Mutating an antibody Fv against a Cereibacter chemotaxis protein

The target is a chemotaxis protein from Cereibacter, or possibly one domain of it: MTAQDEMALREVLMRLATRLDRLAAVSLAIEDAVGRNIARAGALGRDAETLQKLDDLVQSLAGLGAYAAALADRVDAHQVIDTRDAKKVVQQRSLLGTLTDIEHDDVDSGIADFF

The starting binder, with its heavy chain (HC) and light chain (LC) each numbered sequentially: VH: QVQLQESGPGLVAPSQSLSITCTVSGFSLTDYDVNWVRQPPGKGLEWLGMIEDGGSTSYNSALKSRLSISKDNSKSQVFLKMNSLHTDDTARYYCARDNGRGFDYWGQGTTVTVSS VL: DIVLTQSPASLSASVGETVTITCRASGNAINFIAWYQQKQGKSPQLLVYYADTLKDGVPSRFSGSGSGTQYSLKINSLQPDDFGSYYCQHTSLYSTFGGGTKLEIK

Here is the predicted structure of the unmutated complex.
Amino acid sequence: MTAQDEMALREVLMRLATRLDRLAAVSLAIEDAVGRNIARAGALGRDAETLQKLDDLVQSLAGLGAYAAALADRVDAHQVIDTRDAKKVVQQRSLLGTLTDIEHDDVDSGIADFF
Amino acid sequence: QVQLQESGPGLVAPSQSLSITCTVSGFSLTDYDVNWVRQPPGKGLEWLGMIEDGGSTSYNSALKSRLSISKDNSKSQVFLKMNSLHTDDTARYYCARDNGRGFDYWGQGTTVTVSS
Amino acid sequence: DIVLTQSPASLSASVGETVTITCRASGNAINFIAWYQQKQGKSPQLLVYYADTLKDGVPSRFSGSGSGTQYSLKINSLQPDDFGSYYCQHTSLYSTFGGGTKLEIK
């Protein structure tokens, strides 16, 4: 196991919290846009369920983010976790990088991470 | 070595537009978000907006009607445009690299003076 | 949007003292707080992220703490090189900065 596969568990949880919080903010922007389009089209009745589902999504993502950050406060700062298997379940490469890359401000040591 | 450098017009008249270019080296714009921050003389830091590695943008809500951020990944350049300038827009303008946790590298900033 | 209120706005301290700068958030910031140092005429430098994690290379006499709406930056054994301005930042999708704290060393 290389240093690139080992992360502080607090860091893992805070990165997850950040991604969930960002998704909540994006989802809120989508809810606003959908609400404006529904009001303009005058088809509010059938689309009220869709707006409620978007609101539930926003609240759930924000709640999950807050929960992950609260868990991070409870974790020993020295505790680490092996991320090798977790990396394999994330298909979106930009998300994988955000969640699991160990950053040293240089690119040269990241050759193995390109796969 | 990570570097960011801002280049702007220096002096601009009110009601005109501001264009600032941030040129980066030592990292790829496809891997990091870039943020814009300004600082009026003798005052604090004000976040203006950002462009994500994938090209999505977010703006300070008080300024978003006047701001536009774009980039050219192949030239390693990020662009800030601000319309309808006021004298209150006089500030030092910074671009900064965002590693998802904070702004870990900043340019030296460029001063823009808006004077009638 | 979360508003950050920094205090004090300015303070003076002697070399060797310990100082604490506070940052109060208008809502639960969920530890998305970073701290920056800005020396006169220079760009800001990141010191702390996620409320309490020191950036690599930052001296251990700096420490961040807090949760919820209350966050702090502490500088133990103040050095001459530590004077300047300090800013907290809420690091959500829409970032905001605190008003700053000017630290003067006597």

All structures and mutation effects here come from computer prediction, not measurement.

1. Q: LC Leu93 rests against target Arg22 and Ala25. How does predicted affinity change on mutating leucine 93 to tyrosine? A: It holds about steady, so the starting design remains the current lead. The ring keeps both contacts and reaches target Val26. Elsewhere, LC hydrogen bonds to target Arg10 and Glu11 appear while HC Arg101 loses a salt bridge, so gains and losses may cancel.

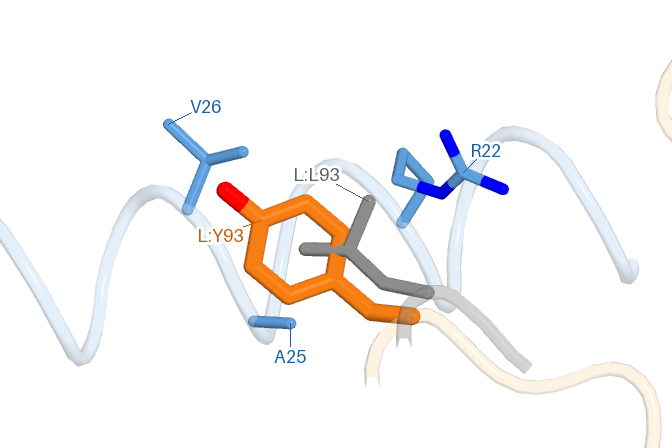
LC leucine 93 to tyrosine, with the old side chain gray, the new one orange, and target Arg22, Ala25 and Val26 blue. Each close-up shows one of several predicted models, with close polar atoms joined by dashes; the text follows the consensus of the predictions, so the two can differ.

2. Q: This mutant combines HC glycine 54 to aspartate with LC isoleucine 30 to leucine, aspartate 52 to asparagine and leucine 93 to tyrosine. HC Gly54 has no stable contact, LC Ile30 touches target Ala66, LC Asp52 pairs with target Arg10, and LC Leu93 meets target Arg22 and Ala25. Is it an upgrade? A: No, it is a large predicted downgrade. No reliable pose emerges. The tyrosine was harmless alone, but the blame cannot be assigned further.

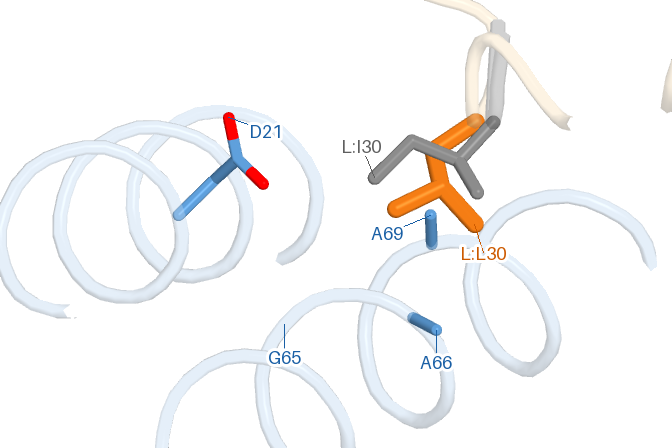
LC isoleucine 30 to leucine, overlaid on the earlier pose near target Asp21, Gly65, Ala66 and Ala69.

3. Q: Would mutating LC aspartate 52 to lysine, at the salt bridge with target Arg10, hurt how the binder sticks? A: Yes, it is predicted to hurt badly. The binder's placement becomes uncertain, probably because an attraction gives way to repulsion between two positive side chains.

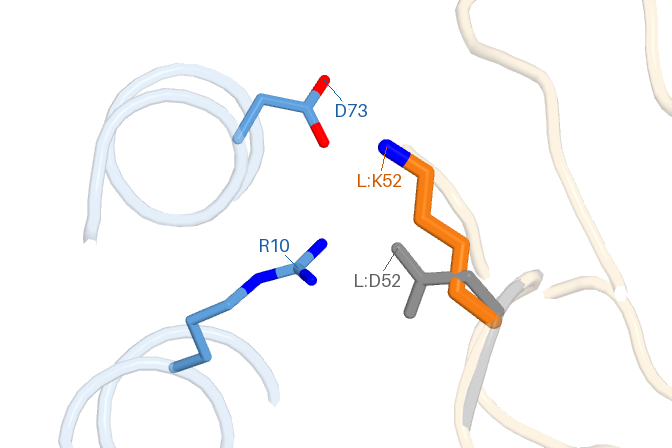
LC aspartate 52 to lysine, overlaid on the earlier pose near target Arg10 and Asp73.

4. Q: HC Arg101 forms salt bridges with target Glu11 and Glu103, though it also lies near the like-charged target Arg15. What happens to binding with arginine 101 to phenylalanine? A: It likely goes down. The pose is too uncertain to read, but a neutral ring cannot pair with acids, which may cost more than escaping Arg15 saves.

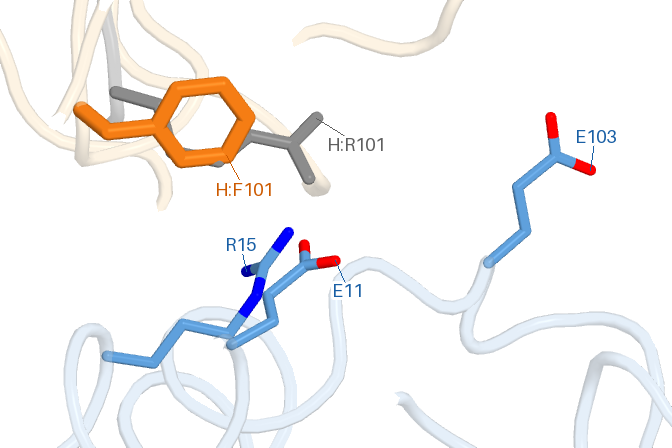
HC arginine 101 to phenylalanine, with target Glu11, Arg15 and Glu103.

5. Q: This mutant takes HC glutamate 52 to asparagine and arginine 101 to lysine, plus LC tyrosine 50 to tryptophan and aspartate 52 to glutamine. The three charged originals form salt bridges (HC Glu52 with target Arg22, the others as above), and LC Tyr50 lies on target Glu11 and Met14. Is association disrupted? A: No, predicted association is promoted, and this becomes the current lead. The pose shifts. LC Trp50 covers target Met14 and Arg15 and hydrogen bonds to Thr18 and, through backbone, Arg10. HC Lys101 pairs with target Asp101, LC Gln52 leans on target Arg10, and HC Asn52 grazes target Val26. LC Ser92 and Leu93 gain hydrogen bonds to target Asp21. The broader ring may help, but no single mutation can take the credit.

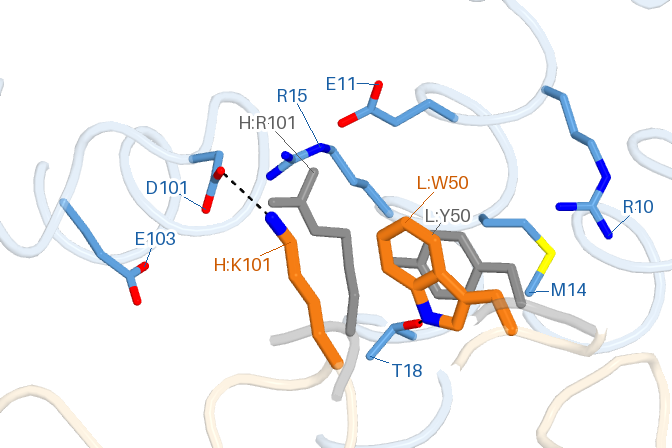
LC tyrosine 50 to tryptophan and HC arginine 101 to lysine, with target Arg10, Glu11, Met14, Arg15, Thr18, Asp101 and Glu103.

6. Q: LC Leu93 now touches target Ala24 and Ala25 and makes a backbone hydrogen bond to Asp21. Does leucine 93 to methionine undermine what the current lead does well? A: No, it is predicted to build on it, and the methionine is carried forward. The contacts are unchanged and do not explain the gain. Perhaps a flexible, unbranched chain settles more easily over the small alanines.

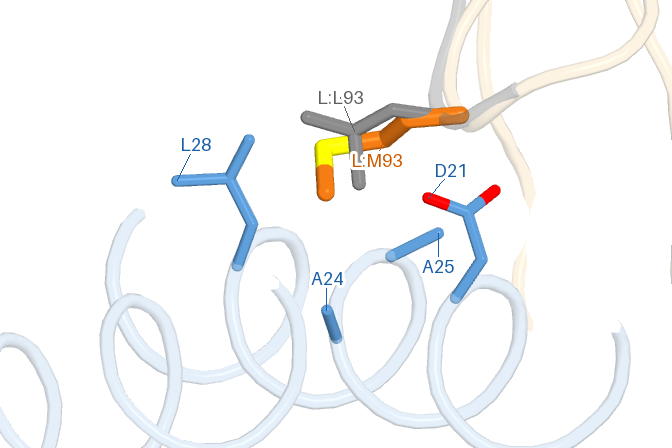
LC leucine 93 to methionine, with target Asp21, Ala24, Ala25 and Leu28.

7. Q: HC Asp98 forms a salt bridge with target Arg22 in the current lead. How does predicted affinity change with aspartate 98 to tyrosine? A: It falls. The tyrosine only brushes target Thr18, and the pose moves. HC Asp53 picks up Arg22, but LC Met93 loses target Asp21 and Ala24, and HC Lys64 loses its salt bridge to target Asp32. In this pose, the ring seems a poor trade for an engaged charge.

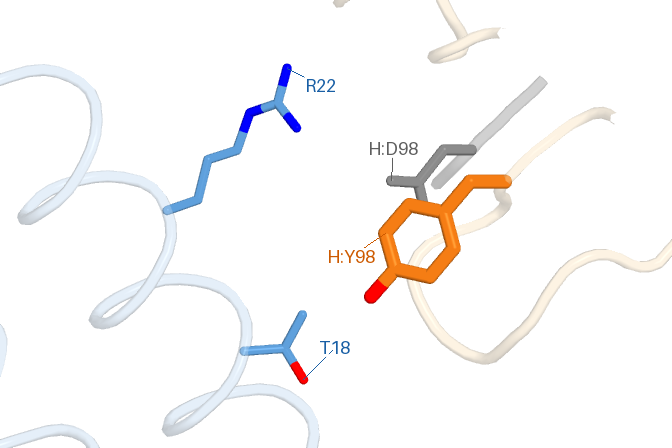
HC aspartate 98 to tyrosine, with target Thr18 and Arg22.

8. Q: HC Asp31 sits against His104, in a target loop. Is aspartate 31 to glycine an upgrade? A: No, it is predicted to be a sideways move, and the aspartate stays. Glycine makes no lasting contact, which suggests that touching His104 contributes little.

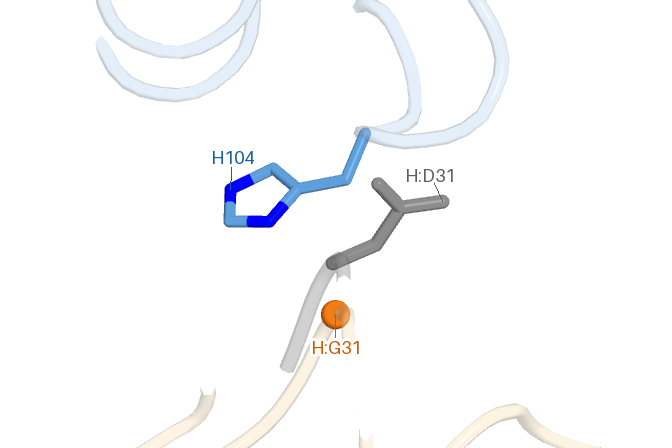
HC aspartate 31 to glycine, with target His104.

9. Q: HC Lys101 pairs with target Asp101, LC Trp50 spans the target helix from Arg10 to Thr18, and LC Gln52 touches target Arg10. Would lysine 101 to phenylalanine, tryptophan 50 to tyrosine and glutamine 52 to serine together hurt binding? A: Yes, the predicted harm is severe. No dependable pose remains. A charge disappears and two contacting side chains shrink at once, so their shares of the loss are unclear.

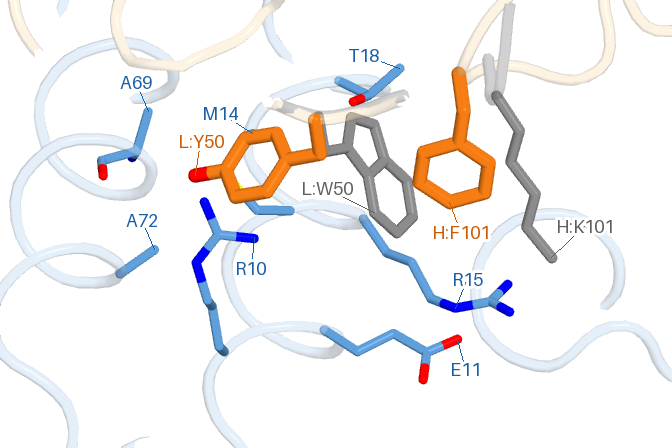
LC tryptophan 50 to tyrosine and HC lysine 101 to phenylalanine, overlaid on the earlier pose near target Arg10, Glu11, Met14, Arg15, Thr18, Ala69 and Ala72.

10. Q: What happens to binding with HC lysine 101 to phenylalanine alone, at the residue that pairs with target Asp101 beside Arg15? A: It likely goes down, though less than in mutant 9. The ring hardly reaches target Arg15, and both LC hydrogen bonds to target Asp21 vanish, as does the HC Lys64 salt bridge. Phenylalanine has now fared worse than both arginine and lysine, suggesting that the nearby target acids favor a positive charge.

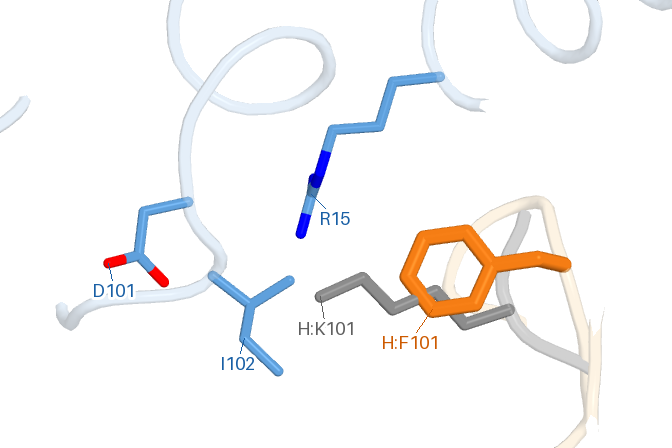
HC lysine 101 to phenylalanine, with target Arg15, Asp101 and Ile102.

11. Q: LC Trp50 lies across target Glu11, Met14 and Arg15, with hydrogen bonds to Arg10 and Thr18. Does tryptophan 50 to isoleucine disrupt association? A: Yes, predicted association is heavily disrupted. The model finds no convincing placement. A short, branched side chain probably cannot cover the same stretch of helix, and it has no polar group to offer Thr18.

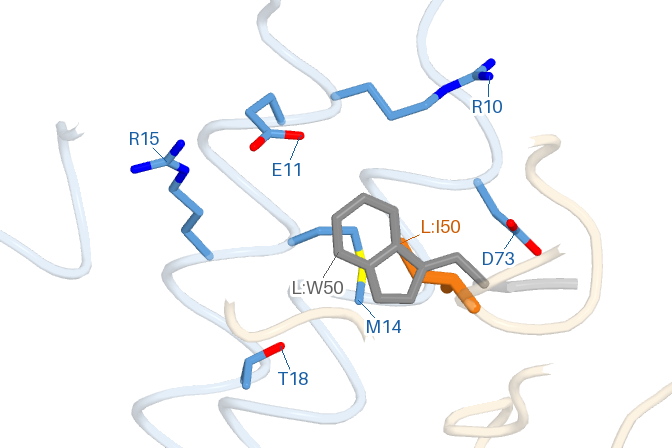
LC tryptophan 50 to isoleucine, with target Arg10, Glu11, Met14, Arg15, Thr18 and Asp73.

12. Q: LC Phe32 contacts target Met14, Ala17, Thr18 and Asp21. Does phenylalanine 32 to leucine undermine the current lead? A: No, it is predicted to build on it, and the mutant takes over. Leucine keeps only Thr18 and Asp21, and the pose shifts. LC Ile30 reaches target Asp21 and LC Met93 reaches target Val26, while the hydrogen bonds to Asp21 and the HC Lys64 salt bridge are lost. The smaller side chain may let its neighbors seat better, though the contacts alone do not establish this.

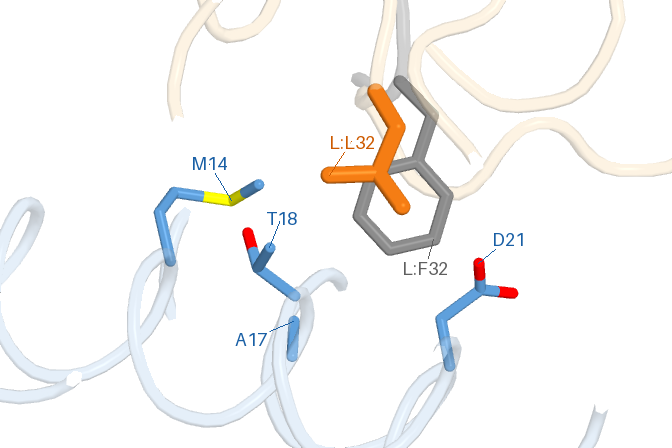
LC phenylalanine 32 to leucine, with target Met14, Ala17, Thr18 and Asp21.

13. Q: HC Gly54, Ser58 and Asp98 make no consistent target contact in the current lead. How does predicted affinity change with glycine 54 to aspartate, serine 58 to alanine and aspartate 98 to tyrosine? A: It rises, and all three are carried forward. HC Asp54 and Ala58 still make no steady contact, HC Tyr98 skims target Thr18 and Arg22, and LC Ser92 regains its hydrogen bond to target Asp21. Unlike in mutant 7, the tyrosine displaces no salt bridge, which may be why it is tolerated. Which mutation drives the gain is unresolved.

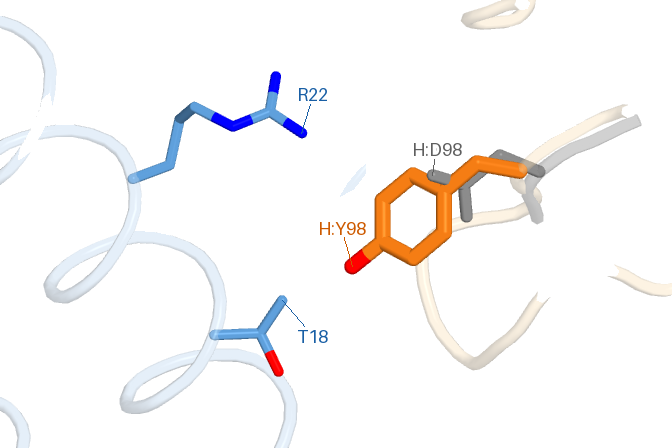
HC aspartate 98 to tyrosine, with target Thr18 and Arg22.

14. Q: HC Asp31 still rests on target His104. Is aspartate 31 to leucine an upgrade? A: No, it is a steep predicted downgrade, with no trustworthy pose. Since glycine was tolerated in an earlier lead, losing the acid is probably not the whole story. A bulky, greasy side chain may sit poorly beside this polar target loop.

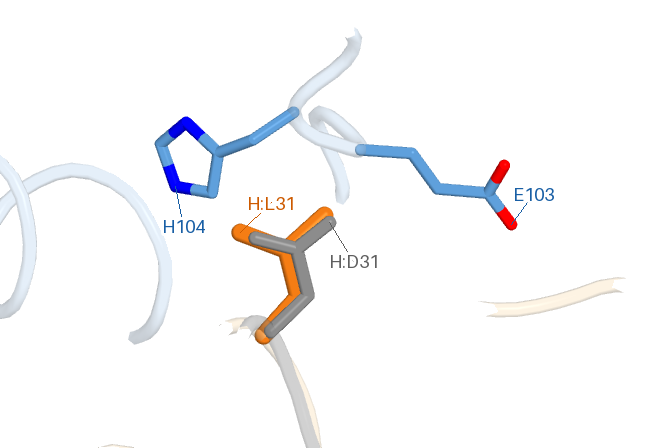
HC aspartate 31 to leucine, overlaid on the earlier pose near target Glu103 and His104.

15. Q: LC Ser92 hydrogen bonds to target Asp21. Would serine 92 to glutamate hurt how the binder sticks? A: Yes, it is predicted to hurt greatly. The model cannot place the binder with assurance, plausibly because a small hydrogen bond donor becomes a longer acid facing another acid.

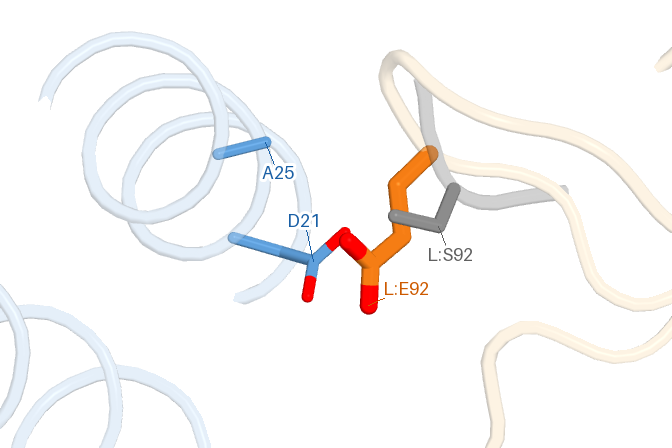
LC serine 92 to glutamate, overlaid on the earlier pose near target Asp21 and Ala25.

The best design is mutant 13, which has a confidently modelled interface and is predicted to bind far better than the start: VH: QVQLQESGPGLVAPSQSLSITCTVSGFSLTDYDVNWVRQPPGKGLEWLGMINDDGSTAYNSALKSRLSISKDNSKSQVFLKMNSLHTDDTARYYCARYNGKGFDYWGQGTTVTVSS VL: DIVLTQSPASLSASVGETVTITCRASGNAINLIAWYQQKQGKSPQLLVYWAQTLKDGVPSRFSGSGSGTQYSLKINSLQPDDFGSYYCQHTSMYSTFGGGTKLEIK

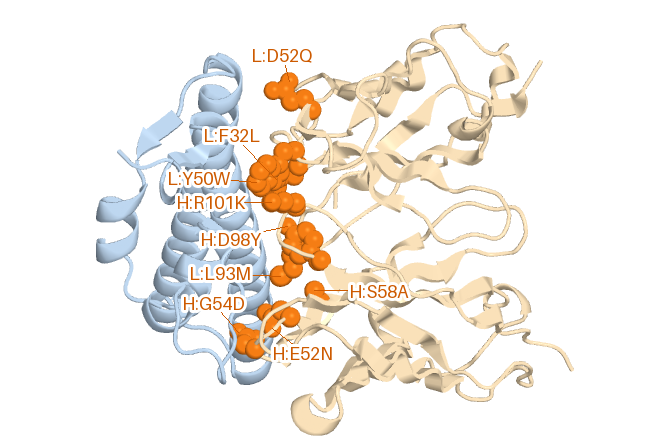
The final complex, with the target pale blue, the binder pale orange and side chains that differ from the start as orange spheres.

The predictions favor a binder whose LC follows the target helix from Arg10 to Val26. They favor a broad aromatic at LC 50, where tryptophan covers Glu11, Met14 and Arg15 and bonds to Thr18. Leucine is preferred to phenylalanine at LC 32, and flexible methionine at LC 93 suits the patch around Ala25. Polar contacts complete the interface: LC Ser92 with target Asp21, LC Asn31 with target Asp73, LC Gln52 and Thr53 with target Arg10, HC Asp33 with target Arg22, and a positive residue at HC 101 with target Asp101.

The predictions disfavor lysine at LC 52, glutamate at LC 92, isoleucine at LC 50, phenylalanine at HC 101 and leucine at HC 31. Tyrosine at HC 98 depends on context, appearing in a favored design only once the aspartate there has stopped pairing with target Arg22.